The target was a MaoC family dehydratase from Acholeplasmatales.

Target sequence: MGVETYRGAMPWYRMTNSDVGHLVVREGSHRRKLDTAHGCRTWCFGRHPSHCHVSWRAVTNVSSFYFSYKEEARMIETMQHGDERRYTRTITTEDVLMFGRVTEDMNPAHFDPAYAAQTPFGKPIVHGMLVGALFSRIFGLEYPGEGTIYCSQTLKFRKPVYPDTALEVVVRVTELNRERNRVTFLTEVYDADGACVLTGEAILMPPRRLAP

Starting antibody Fv, numbered sequentially along each chain: VH: EVQLQQSGPELVQPGASVKISCKTSGYSFIKYSIHWVKQSHGKSLEWIGGILPLYDSASYKQSFKDKATLTVDKSSSTAYMELNSLTSEDSAVYYCATPSFKYWGQGTLVTVSA VL: DILLTQSPAILSVSPGERVSFSCRASQSVSLFLHWFQQRINGSPRLLIEYADFLASGIPSRFSGSGSGTDFTLTINSVESEDIADYYCQQTYELPLTFGSGTKLEIK

This is the structural model for those sequences.
Amino acid sequence: MGVETYRGAMPWYRMTNSDVGHLVVREGSHRRKLDTAHGCRTWCFGRHPSHCHVSWRAVTNVSSFYFSYKEEARMIETMQHGDERRYTRTITTEDVLMFGRVTEDMNPAHFDPAYAAQTPFGKPIVHGMLVGALFSRIFGLEYPGEGTIYCSQTLKFRKPVYPDTALEVVVRVTELNRERNRVTFLTEVYDADGACVLTGEAILMPPRRLAP
Amino acid sequence: EVQLQQSGPELVQPGASVKISCKTSGYSFIKYSIHWVKQSHGKSLEWIGGILPLYDSASYKQSFKDKATLTVDKSSSTAYMELNSLTSEDSAVYYCATPSFKYWGQGTLVTVSA
Amino acid sequence: DILLTQSPAILSVSPGERVSFSCRASQSVSLFLHWFQQRINGSPRLLIEYADFLASGIPSRFSGSGSGTDFTLTINSVESEDIADYYCQQTYELPLTFGSGTKLEIK
């Protein structure tokens, strides 16, 4: 006795915490990690285990939850008006230097303290396009996720951003065109005081299943 | 080719003023700051300030705020630094330089004789 | 004001030797530290910008490293034309400041 099995209808609890894609019973637990969420494997409900993978386990509760916890890339049919994702990011002076080197945009407005001291901003500011780049991570990794194509992005820069300050990046679905497989997002960035520093719209093409 | 050509040496009396020029060529004068740097004999370099011709605006190190005045003449692409109330501590070589300090003038020796 | 302390004050080496110059900042300057060479009777010459980027026209025997408060300029194989004073400079915040300098002598 003492053997735990998967139950296709009850997703919590069951998936091993494996580390490496083998089955396991719950051994107590998960390693408490909060895990791991990323890099999940696809489980196959009701299918022969040799064709699916796992990790999973389990952790007892966590393994079942794991399966339901995994965020698969979203097709437009599962998306809703008002769906939102957000995260916090701090752009460092090292990030600005790397962006300037990669883009060859070494404009003194971003690097010359004497120039900046004579403007209302007082210090060099982050490249507006670097702030605008912060949405891409959400779309490509989280929502809609892998397989998404970034079609267009508008940007309106409302307030300067200084390095080493916290930013909150927000995207929210404002329009779904299911016939054309296009989702429009409001895309905004806020500073630590809650002021909107950047606003705009993105149009994305979520992944689609191929026709049978 | 970018060039910064400074005015020649100055020998001046204590209490007087001197105005050093830095004529530039080979780049867009209006868009880039000109920095000024002091080097006393046997000592390190000391940033005095910078001026951005686009805004006709200058920033100064605090210790030079009452000593130096930075100006530009946009029509001749020339930056100027005036040093007032000279003392023997103002005897030094003075340089102008472009942003990032890639290009420097040849230096102007100022000697304040007792 | 950010103080830049260079050590040692004098380096004496033989031609062909590897030499390193140290610059320590009194607070972090991130990567906004630059290196200059000044030969006798000459104007300063930019060698390295932003800690490790070799300026155009500078021989590849020069290199820079470091971040934050500790920075190093290195000459892999010293040549007689490298006899000069070497200065670090920070451009992280105003006022811009230079280090005290290190003189390189050839034995």

All structures and mutation effects were computed predictions, not measurements.

The first mutant, heavy-chain S57G, was predicted to bind about as well as the starting antibody. Serine at this CDR-H2 position rested against target Q118, whereas glycine, which has no side chain, only grazed it. The serine contact therefore appeared to contribute little. The starting antibody remained the parent sequence, the best design so far.

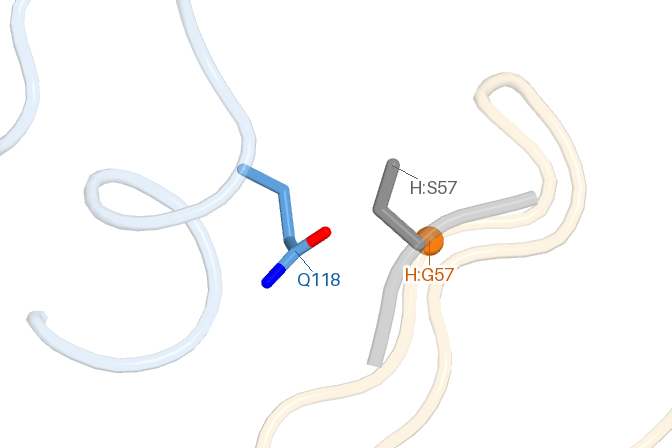
Heavy-chain S57G beside target Q118, with the old side chain in gray, the new one in orange and the target in blue. Here and below, any dashes link polar atoms that lie close in one sampled model; the text counts only contacts that most of the models share.

Heavy-chain S57R left predicted affinity essentially unchanged. Arginine lay against target Q118 as serine had, and elsewhere the hydrogen bond between light-chain S30 and target T93 was lost. With both glycine and a long, charged residue tolerated, position 57 seemed to place few demands on its side chain. The mutation was not kept.

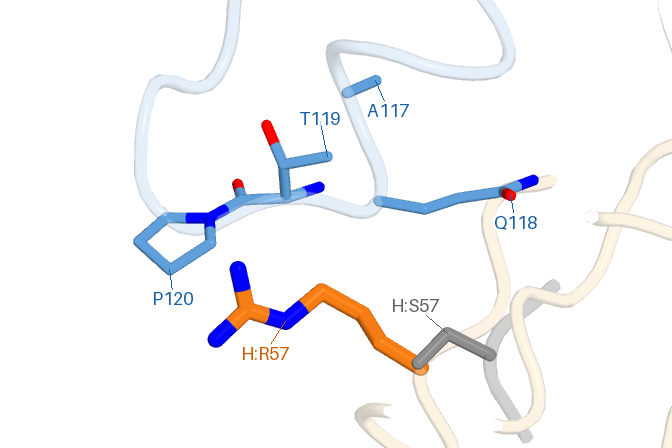
Heavy-chain S57R with target A117, Q118, T119 and P120.

With light-chain S30K+F32T, predicted affinity fell. In CDR-L1 of the parent sequence, S30 formed a hydrogen bond to target T93, and the F32 ring lay against target T93 and F111. The mutant could not be placed reliably on the target, so its contacts were unknown. Losing either the short hydrogen-bonding side chain or the aromatic surface could have been responsible, and both mutations were dropped.

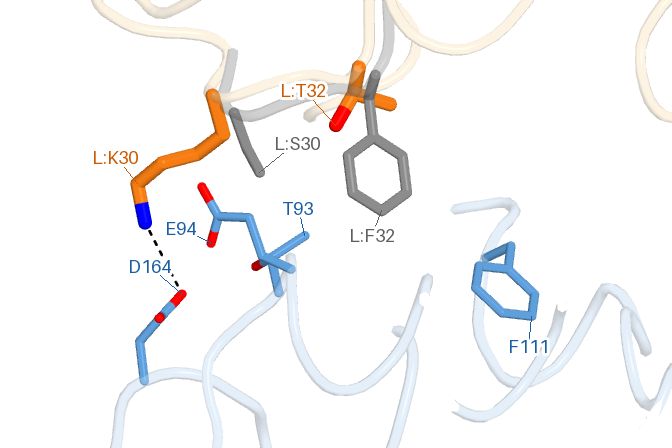
Light-chain S30K+F32T with target T93, E94, F111 and D164.

Heavy-chain A58P + light-chain F32M was predicted to bind worse and was set aside. Heavy-chain A58 had made only marginal contact with target Q118, and the mutant's binding geometry was uncertain. Proline may have strained the CDR-H2 backbone, or flexible methionine may have been a poor substitute for a flat ring against target T93 and F111.

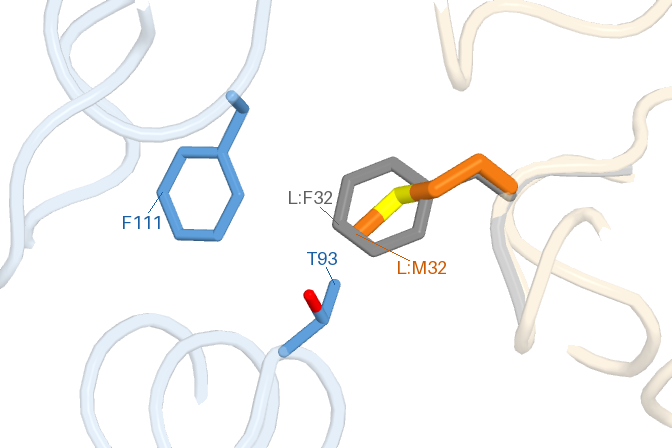
Light-chain F32M with target T93 and F111.

Light-chain L31F+Y92N lowered predicted affinity. Light-chain L31 had fitted against E94 and L97 on a target helix, while Y92 in CDR-L3 had only brushed target T93, P113 and D164. No dependable model of the new interface emerged. The larger ring at position 31 may have crowded the helix, but its effect could not be separated from that of the asparagine. The parent sequence was retained.

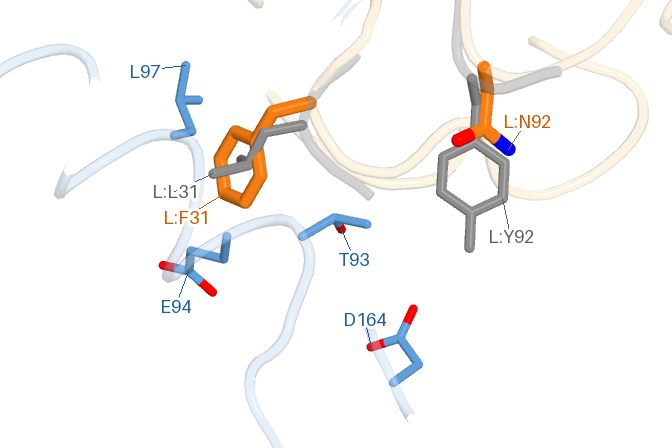
Light-chain L31F+Y92N with target T93, E94, L97 and D164.

The light-chain F32V+L94N mutant was predicted to bind worse than the parent sequence and was discarded. Valine replaced the ring that had met target T93 and F111, and asparagine put a polar amide where leucine had covered target P113 and A114. Either change could have cost nonpolar contact, although the mutant's placement was too uncertain to show this.

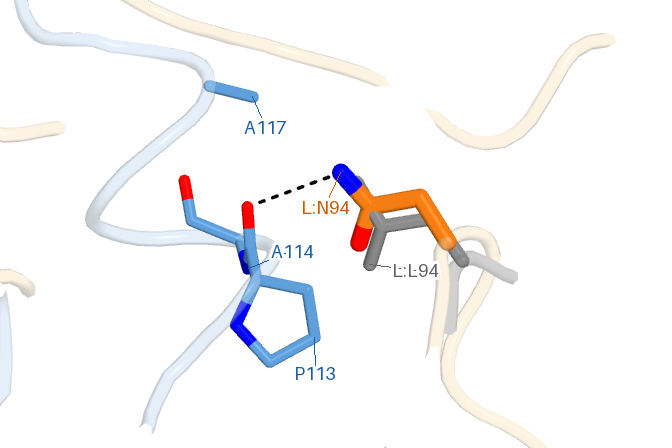
Light-chain L94N with target P113, A114 and A117.

Heavy-chain S33T + light-chain Y92L was predicted to bind far better. Leucine settled against target T93, which the bulkier tyrosine had only skimmed. Threonine in CDR-H1 lightly touched target A114 as well as Y115, already grazed by serine. Elsewhere, heavy-chain Y55 came to rest on target Q118, and heavy-chain S57 exchanged its packing against Q118 for a hydrogen bond. A closer fit at target T93 was one plausible cause, but this mutant did not separate the two mutations. Both were carried into the new parent sequence.

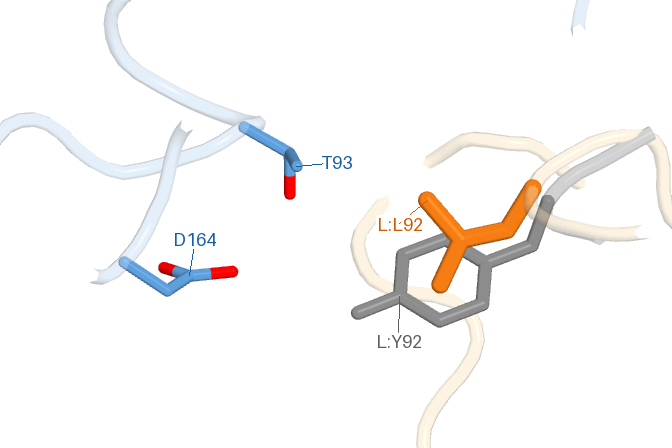
Light-chain Y92L with target T93 and D164.

When light-chain L31F was made alone on this background, predicted affinity fell sharply. Leucine had nestled against target E94 and L97, and with phenylalanine the antibody had no well-defined position on the target. Since both residues are hydrophobic, the size or shape of the ring was the likelier problem. Leucine was kept.

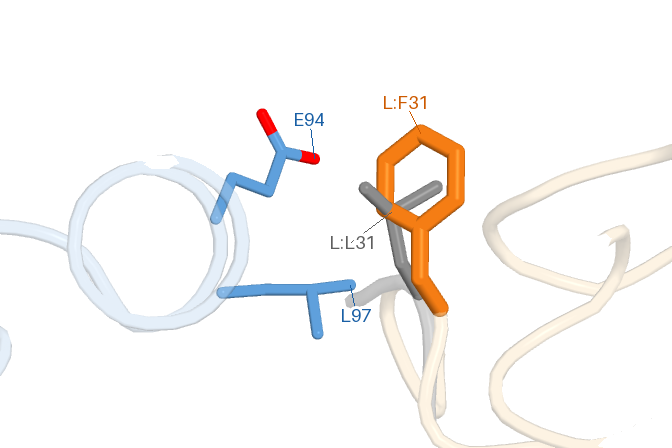
Light-chain L31F with target E94 and L97.

Light-chain F32L+F53L was predicted to bind far worse and was not adopted. It removed one ring that had contacted target T93 and F111 and another, in CDR-L2, at the fringe of target R101. The resulting contacts could not be assigned. Every replacement of light-chain F32 had accompanied a predicted loss, which suggested a preference for an aromatic residue, but each had come with a second mutation.

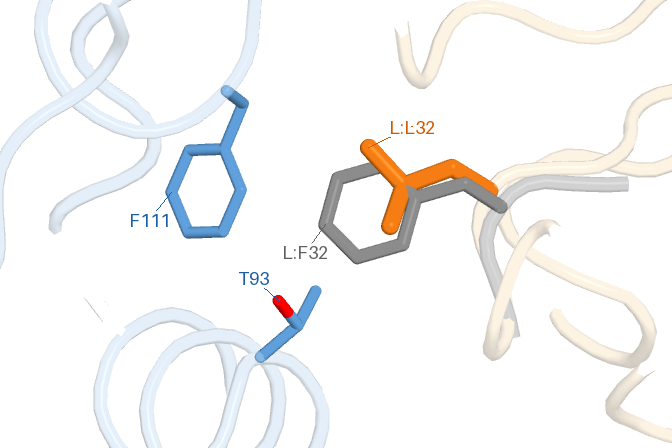
Light-chain F32L with target T93 and F111.

For light-chain Y50D+L94N, predicted affinity dropped steeply. Y50 in CDR-L2 had lain across target L97 and M106, and light-chain L94 against target P113 and A114. The mutant gave no trustworthy complex, but aspartate and asparagine are costly to remove from water and probably suited these nonpolar patches poorly. Neither mutation was carried forward.

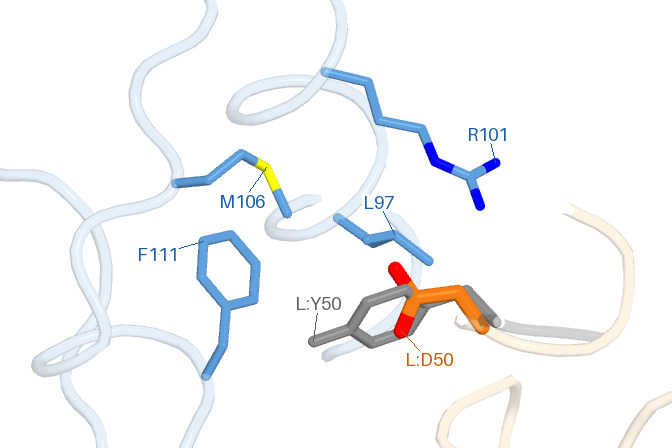
Light-chain Y50D with target L97, R101, M106 and F111.

The light-chain S30E+Y50M mutant was predicted to bind much worse, leaving the parent sequence in place. Its orientation on the target was unresolved. Glutamate may have been too long to reproduce the serine hydrogen bond to target T93. Methionine, although hydrophobic, lacks the broad ring that tyrosine had presented to target L97 and M106. Either change could have accounted for the loss.

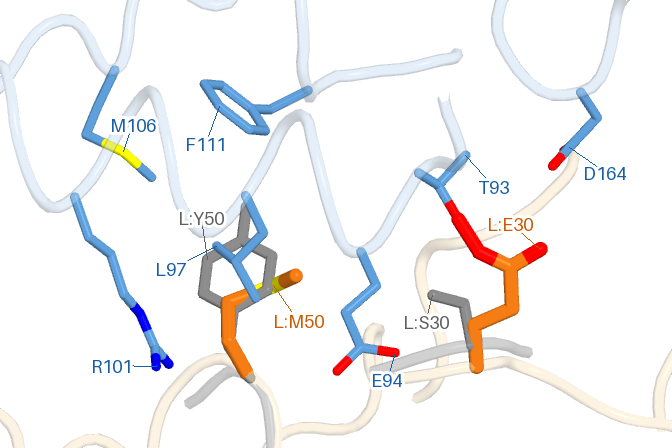
Light-chain S30E+Y50M with target T93, E94, L97, R101, M106, F111 and D164.

The reversion light-chain L92Y lowered predicted affinity. Here tyrosine lay against target T93, as leucine had. Heavy-chain G50, L52 and S57 gained backbone hydrogen bonds to target Q118, while the earlier hydrogen bond from S57 was lost. These contacts did not readily explain the decline. Because heavy-chain T33 was unchanged, however, the comparison isolated a predicted advantage for light-chain L92, which was retained.

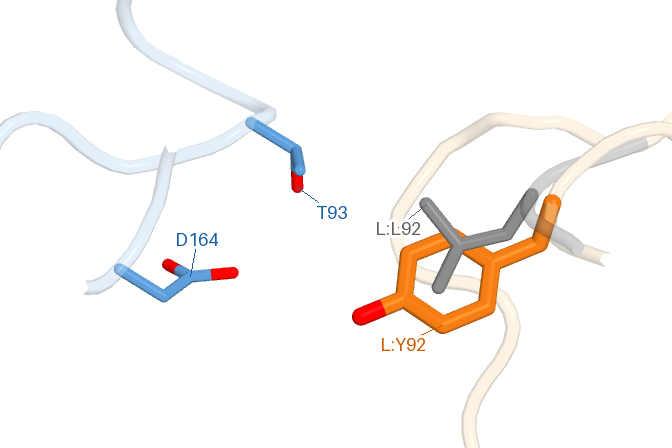
Light-chain L92Y with target T93 and D164.

With heavy-chain P99A, predicted affinity rose. Proline in CDR-H3 had made only glancing contact with target D112, and alanine had no consistent contact with the target, so direct interactions did not account for the gain. Removing the proline's backbone constraint may have let neighboring residues settle more favorably. This mutant became the parent sequence.

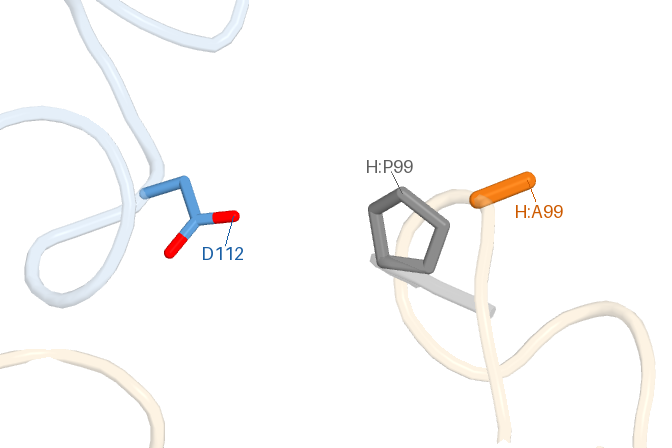
Heavy-chain P99A with target D112.

Heavy-chain T33A + light-chain L31P was predicted to bind worse. In the parent sequence, heavy-chain T33 now formed a hydrogen bond to target D112; alanine, lacking the hydroxyl, only brushed target D112 and A114. Proline preserved the leucine's contacts with target E94 and L97 and added T93. Heavy-chain Y32 gained contact with target P108, and light-chain S30 switched to a backbone hydrogen bond with target T93. Target R101, however, lost both its salt bridge to light-chain D52 and its backbone hydrogen bond with light-chain Y50. The lost polar interactions probably outweighed the added packing, though neither mutation could be blamed alone. Both were discarded.

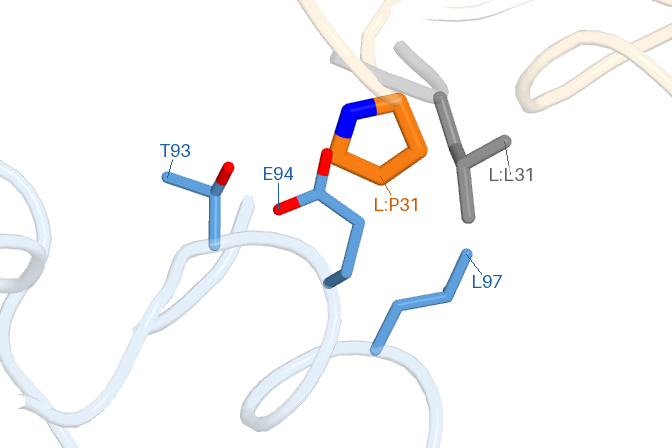
Light-chain L31P with target T93, E94 and L97.

Heavy-chain T33W + light-chain Y50W produced a large fall in predicted affinity and was not kept. Threonine had been hydrogen-bonded to target D112, and tyrosine had engaged target L97, M106 and R101. No reliable binding arrangement was found for the mutant. Tryptophan may have been too bulky at one or both sites, and at position 33 it also removed the hydroxyl.

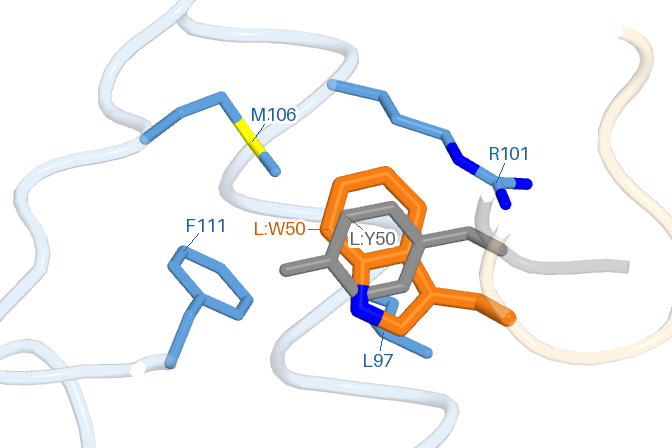
Light-chain Y50W with target L97, R101, M106 and F111.

Heavy-chain Y55F made no appreciable difference to predicted affinity. Phenylalanine maintained the CDR-H2 contact with target Q118 and also reached target T119. The tyrosine hydroxyl thus appeared dispensable, and the added contact brought no clear benefit. The parent sequence kept its tyrosine.

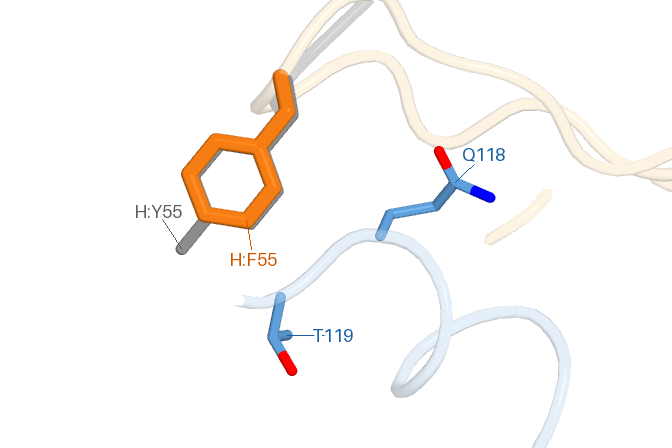
Heavy-chain Y55F with target Q118 and T119.

Heavy-chain L52V+S57G was predicted to bind better. Valine sat against target Y115 and Q118 as leucine had, while glycine gave up the serine's hydrogen bond and nearly all its contact with Q118. Heavy-chain Y55 gained contact with target Y115, suggesting that the smaller side chains let CDR-H2 fit the helix more closely. S57G alone had been neutral, but on an earlier background, so the gain could not be assigned to valine with certainty. Both mutations were kept.

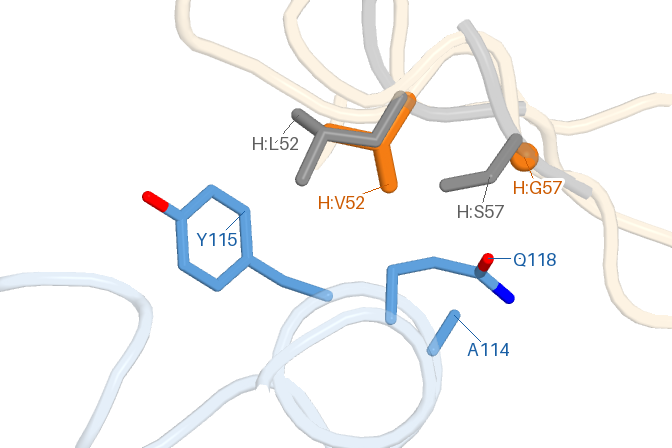
Heavy-chain L52V+S57G with target A114, Y115 and Q118.

This mutant was the best design overall, carrying heavy-chain S33T+L52V+S57G+P99A and light-chain Y92L. It was predicted to bind far better than the starting antibody, and its interface was modelled with confidence.

Final sequence: VH: EVQLQQSGPELVQPGASVKISCKTSGYSFIKYTIHWVKQSHGKSLEWIGGIVPLYDGASYKQSFKDKATLTVDKSSSTAYMELNSLTSEDSAVYYCATASFKYWGQGTLVTVSA VL: DILLTQSPAILSVSPGERVSFSCRASQSVSLFLHWFQQRINGSPRLLIEYADFLASGIPSRFSGSGSGTDFTLTINSVESEDIADYYCQQTLELPLTFGSGTKLEIK

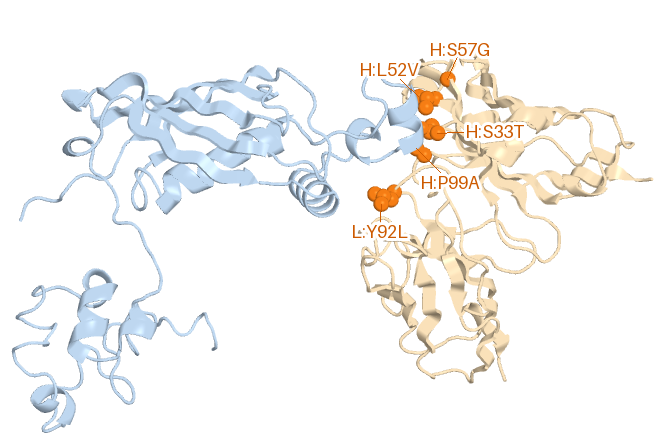
The final complex, with the target in pale blue, the antibody in pale orange and the side chains that differ from the start as orange spheres.

Taken together, the predictions favored a light chain that covered the target with closely fitting hydrophobic side chains. These were leucines at position 31 against target E94 and L97, at 92 against target T93, and at 94 against target P113 and A114, along with the rings of F32 against target T93 and F111 and Y50 against target L97 and M106. Around them, light-chain S30 formed a hydrogen bond to target T93, and target R101 met both the negative charge of light-chain D52 and the ring of light-chain F53.

In the heavy chain, the favored design had a small hydroxyl-bearing residue at position 33 for target D112, alanine in place of proline at 99, and compact residues at 52 and 57. A ring at 55 covered target Y115, Q118 and T119, heavy-chain S59 formed a hydrogen bond to target Q118, and heavy-chain Y32 rested on target P108.

Single mutations argued against phenylalanine at light-chain 31 and tyrosine at light-chain 92. Paired mutations argued, less specifically, against replacing light-chain F32 or Y50, placing long charged residues at light-chain 30, making light-chain 94 polar, or exchanging heavy-chain T33 for alanine or tryptophan.